User: The target is thioredoxin from Cytophagales: MPSEKNEGTSEVPAGMSQDEFQKLIASTQPVLIDFFAPWCAPCKQMAPTLEKLTKEYAGKATIKTINYDDNKALARSLQVDEIPVFLLYKNGMLLWRGMGLMPEKEFREVIDGAL
The starting minibinder is: QAKRISRKSYRRALRIFKEGLKLLESKENMEESYRDMMKIYGKRMSKRQKRRFLRLLRRELSQ

Backbone model:
Amino acid sequence: MPSEKNEGTSEVPAGMSQDEFQKLIASTQPVLIDFFAPWCAPCKQMAPTLEKLTKEYAGKATIKTINYDDNKALARSLQVDEIPVFLLYKNGMLLWRGMGLMPEKEFREVIDGAL
Amino acid sequence: QAKRISRKSYRRALRIFKEGLKLLESKENMEESYRDMMKIYGKRMSKRQKRRFLRLLRRELSQ
């Protein structure tokens, strides 16, 4: 288990730490993880859909976008080797994995199924 | 009515469930996970496919 080595500065790295990730997915409400990068055209195409869902599910589910380039170790541990990838968690357990362009309806169905 | 789940998607869902059950420590969370998986995937699964998930759950609950 490699750890980040930030000698001399104590700032959190640009990416999400493993501890932060584990706390996030431990939620008793559904958490949809979106791995994205600015160079990823399909990721940018999905952004309006994810923004809409974030507002609609506020208080019931969390949608968290994670920058792939800033989180390569985390992505590797989750077997995310291309993007976009979407992971639905609840109580620390993966429930669903999606890849590529996804219709809004499918996100709704999987989130609603976990509410 | 709902489109049948593809073979690839079914195998992925089954693997996700099997691996996830091993990580959960409470029987309550295992049962909740089963219900969540049936809500997410069940409408597109055959009766045989759903029975496979139930058997996995029962195995883990009996330990």

Expert: All structures and binding effects here are predicted by computation, not measured in a laboratory.

User: Is predicted binding lower or higher after I16R+S33N+D36E?

Expert: Much lower, with no reliable pose. Beforehand, the binder's Ile16 rests on target Leu94, Leu95 and Trp96, Ser33 touches target Met93, and Asp36 forms a salt bridge with target Lys90. Charged arginine may suit that nonpolar patch poorly, but no replacement is isolated.

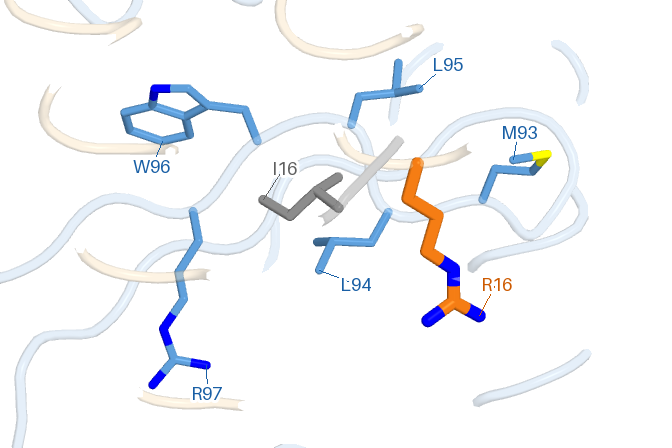
I16R near target Met93 to Arg97, with the old side chain gray, the new one orange and target residues blue. Throughout, dashed lines are the polar contacts of just the one model drawn; the description keeps to bonds found in a majority of the models.

User: Would K39L be preferred over the working design, still the starting sequence?

Expert: No, the working design is predicted to bind far better. Lys39 lies against target Gly113, near the end of a helix, where a flexible, positive side chain may fit better than branched leucine. The variant's placement is uncertain.

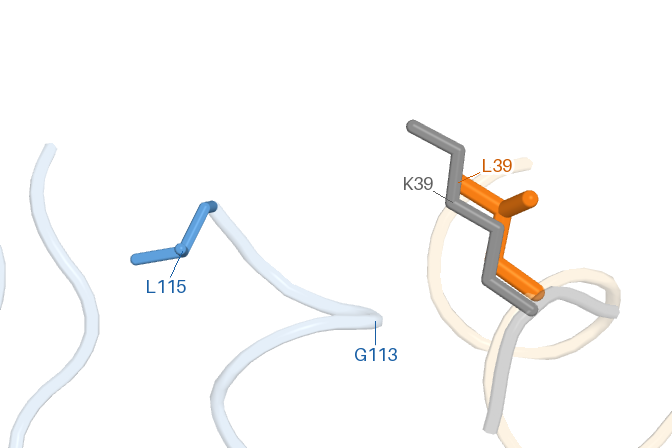
K39L beside target Gly113 and Leu115.

User: Would I40V tighten or loosen the modelled grip?

Expert: Loosen it greatly. Ile40 packs against target Leu95, Val110 and Gly113; the smaller valine trades Gly113 for Ala114. Binder Glu32 also loses its salt bridge to target Lys90, and Ser33 leaves target Met93, suggesting that isoleucine's extra bulk helps seat their helix.

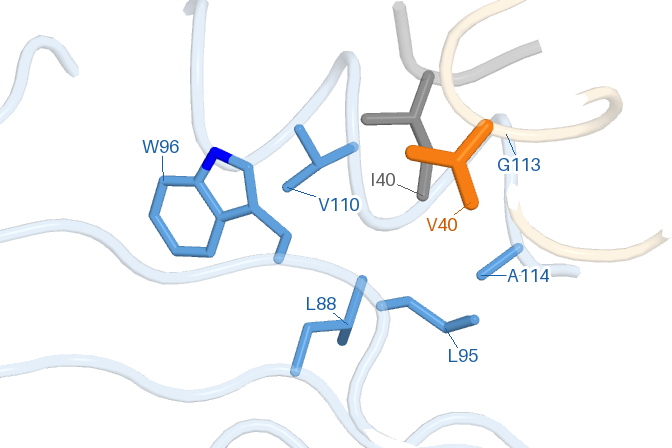
I40V among target Leu95, Val110, Gly113 and Ala114.

User: Summarise the predicted consequence of F17I+D36L+K39Y.

Expert: Sharply reduced binding, without a dependable pose. Phe17 only grazes target Met93, while the other replacements remove the charge that pairs with target Lys90 and the lysine beside target Gly113. Any could contribute.

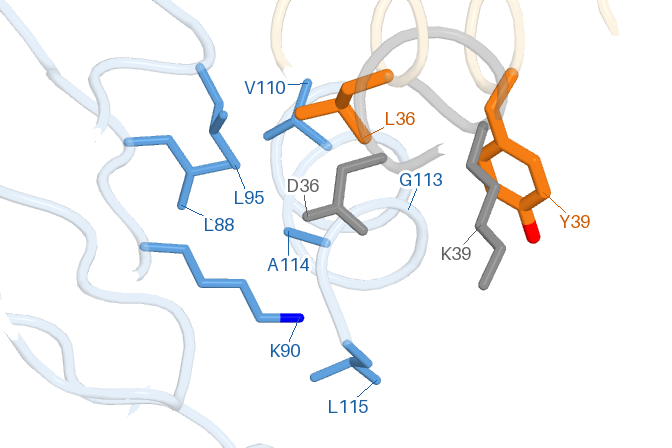
D36L and K39Y near target Lys90, Leu95 and Gly113.

User: Can D36Y out-bind the working design?

Expert: No, it is predicted to fall far short, and its position is unresolved. Asp36 pairs with target Lys90 while touching target Leu95. Tyrosine lacks the charge and may be too bulky there.

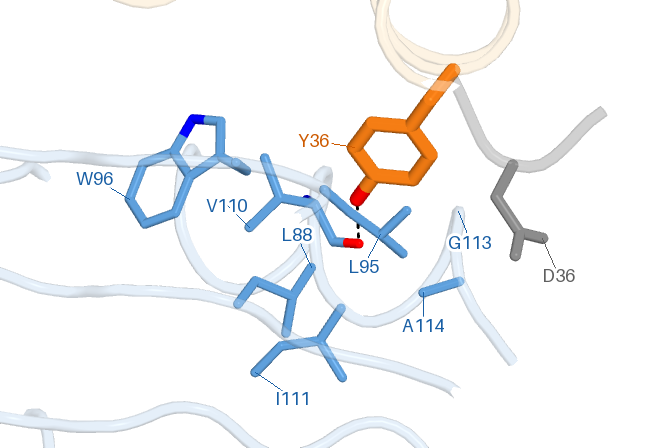
D36Y near target Leu88, Leu95 and Val110.

User: Classify F17S as affinity-enhancing, affinity-reducing or neutral in the predictions.

Expert: Strongly affinity-reducing, with no trustworthy pose. Phe17's faint contact with target Met93 doesn't explain this. The ring may instead support the binder's own fold.

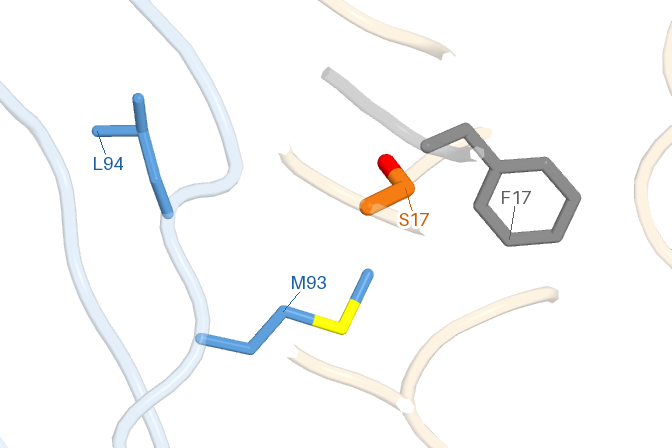
F17S near target Met93 and Leu94.

User: Is computed binding lower or higher after G20N?

Expert: Much higher, so this becomes the working design. Gly20 scarcely reaches target Met93, whereas asparagine packs against it and hydrogen-bonds to the backbone of target Leu94. Binder Leu23 also reaches Met93. These gains apparently outweigh losing the Glu32 salt bridge and Ser33 contact.

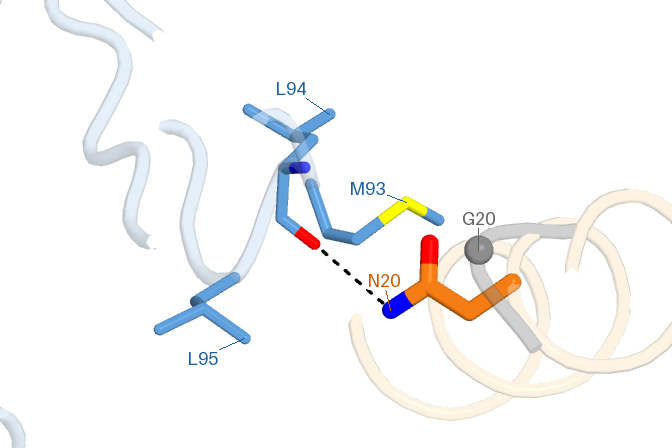
G20N beside target Met93, Leu94 and Leu95.

User: Would N20G+S33A be preferred over that design?

Expert: Yes, it is predicted to bind better and is carried forward. Restoring glycine gives up asparagine's hydrogen bond, but Ala33 meets target Met93, where serine had no steady contact. Binder Glu32 regains target Lys90 and binder Asn29 touches target Asn91, although binder Arg12, Ile16 and Leu23 lose some packing. Only Ala33 now differs from the start, so it accounts for the gain over that sequence, probably because a methyl group suits methionine better than a hydroxyl does.

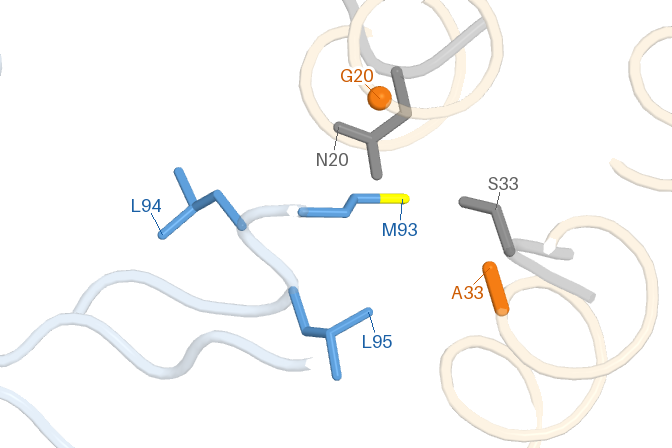
N20G and S33A around target Met93, Leu94 and Leu95.

User: Would R12E+I16M+N29L tighten or loosen the predicted grip?

Expert: Tighten it, giving a new working design. Arg12 hardly touches the like-charged target Arg97, while Glu12 forms a salt bridge with it. Met16 keeps isoleucine's contacts with target Leu94 and Leu95 and adds Trp96. Leu29 touches target Asn91, as asparagine did. Binder Leu23 and Met37 also gain packing on target Gly92 and Met93, respectively. No single replacement can be credited.

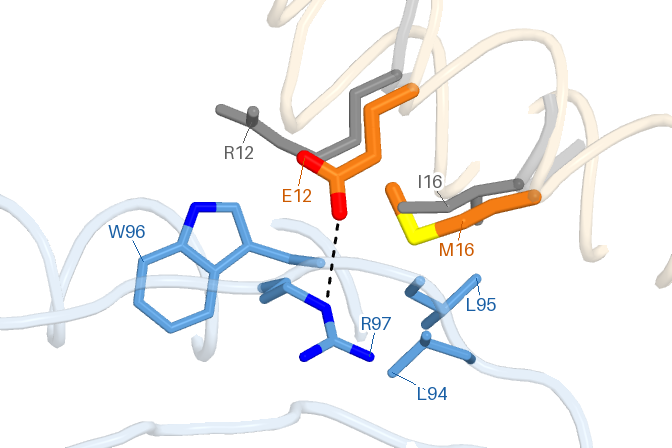
I16M and R12E along target Leu94 to Arg97.

User: Summarise the expected consequence of M37Y.

Expert: Essentially unaltered binding, so Met37 stays. Both side chains cover target Met93 and Leu95. Tyrosine adds a hydrogen bond to the backbone of target Leu94, and binder Phe17 gains contact, but Met16 and Leu23 lose some, perhaps cancelling the benefit.

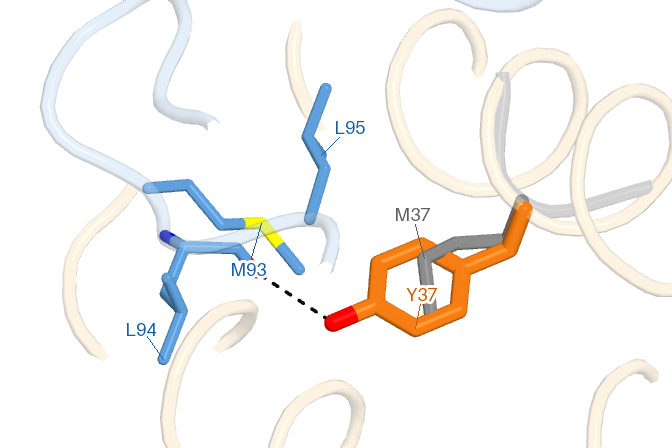
M37Y beside target Met93, Leu94 and Leu95.

User: Can E12D out-bind the working design?

Expert: No, the prediction is about a tie, and Glu12 stays. The shorter aspartate has no steady contact with target Arg97, so that salt bridge seems dispensable.

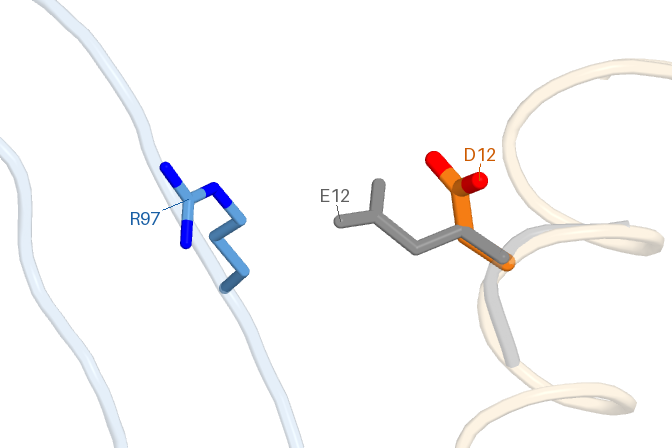
E12D near target Arg97.

User: Classify the predicted affinity effect of E12D+E32Y.

Expert: Strongly affinity-reducing. Asp12 again misses target Arg97, and Tyr32 loses glutamate's salt bridge to target Lys90 and hydrogen bond to target Asn91. Binder Leu23 and Met37 also lose packing. Since E12D alone is neutral, E32Y is the likely cause.

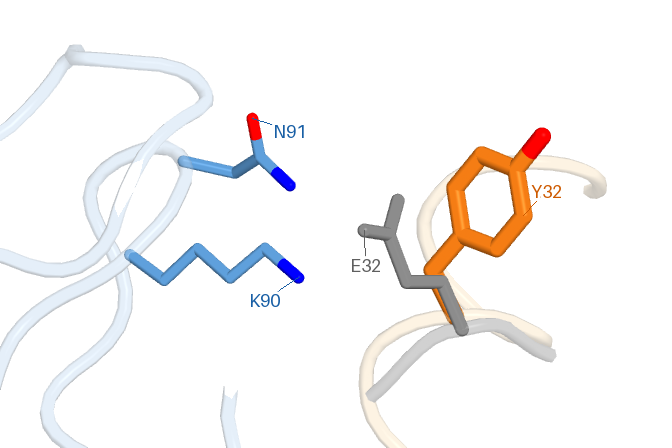
E32Y near target Lys90 and Asn91.

User: Is modelled binding lower or higher after L29K?

Expert: Neither; it is essentially the same, so Leu29 remains. Both side chains touch Asn91 in a target loop, suggesting a tolerant position.

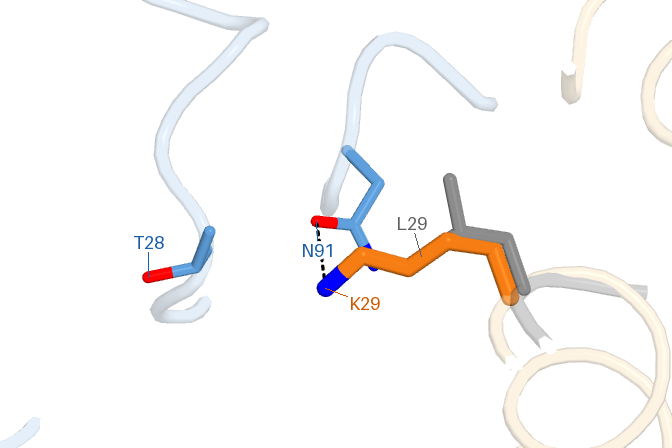
L29K near target Thr28 and Asn91.

User: Would F17R+K39Y+Y41F be preferred over the working design?

Expert: No, predicted binding is far weaker and the pose uncertain. In the working design, Lys39 hydrogen-bonds to the backbone of target Gly113 and Leu115. Tyr41 bonds to the backbone of target Leu95 and packs against Trp96. The variant removes lysine's amine, tyrosine's hydroxyl and the Phe17 ring together, so their effects cannot be separated.

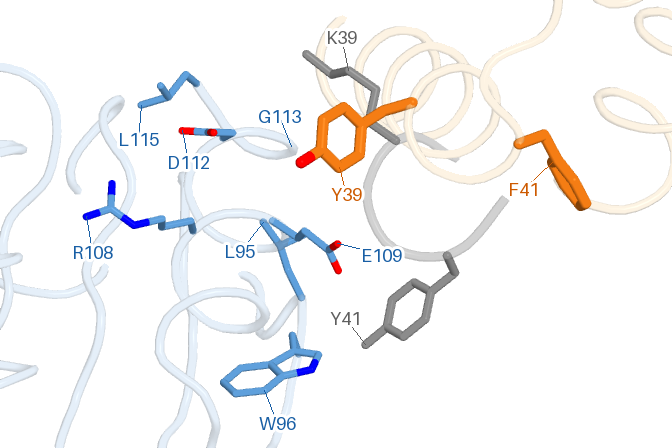
K39Y and Y41F near target Leu95, Trp96, Gly113 and Leu115, with the variant laid onto the earlier design's pose.

User: Would G20N+I40L+Y41F tighten or loosen the computed grip?

Expert: Loosen it greatly, leaving no convincing pose. Leucine reshapes the side chain facing target Leu95, Val110 and Gly113, and phenylalanine cannot make Tyr41's hydrogen bond. Asn20, beside target Met93, helped earlier but may not suit these new neighbours. The cause remains open.

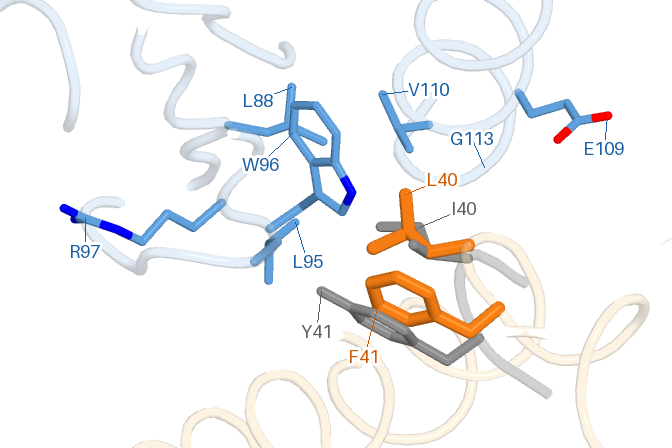
I40L and Y41F near target Leu95, Trp96 and Val110.

User: Summarise the predicted consequence of L29M+E32D+K39Y.

Expert: Greatly reduced binding. Met29 only brushes target Asn91, and Asp32 keeps the salt bridge to target Lys90 but loses the hydrogen bond to Asn91. Tyr39 still touches target Gly113, without lysine's backbone bonds. The lost hydrogen bonds plausibly matter, though no replacement is isolated.

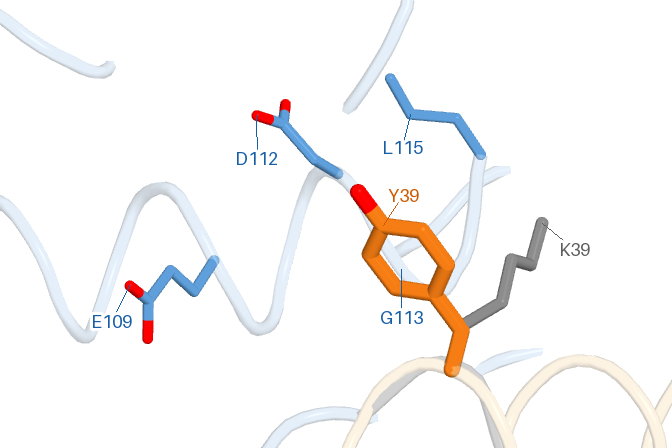
K39Y near target Asp112, Gly113 and Leu115.

User: Which design is best overall?

Expert: The one carrying R12E+I16M+N29L+S33A, with a confidently modelled interface and far better predicted binding than the start: QAKRISRKSYREALRMFKEGLKLLESKELMEEAYRDMMKIYGKRMSKRQKRRFLRLLRRELSQ

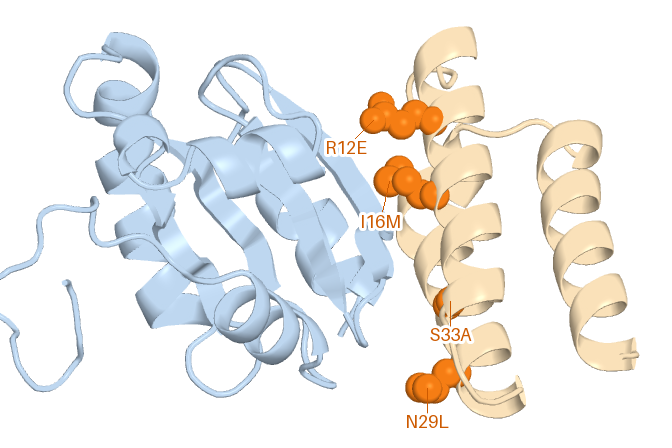
The final complex, with the target pale blue, the binder pale orange and side chains that differ from the start as orange spheres.

User: What does this target want from a binder?

Expert: The predictions favor nonpolar cover over the target strand from Met93 to Trp96: alanine at binder position 33, methionine or tyrosine at 37, and isoleucine at 40, which also reaches target Val110. Met16 fits here too, though its own contribution is untested.

Around that patch, they favor acidic binder residues at 32 and 36 facing target Lys90, and Lys39 against the target's C-terminal backbone. Binder Tyr41 bonds to the strand and seems worth keeping, although it is only ever replaced in combination.

Binder positions 12 and 29 tolerate some change. The predictions argue against tyrosine at 32 or 36, leucine at 39, valine at 40, and serine in place of Phe17, however little that ring touches the target.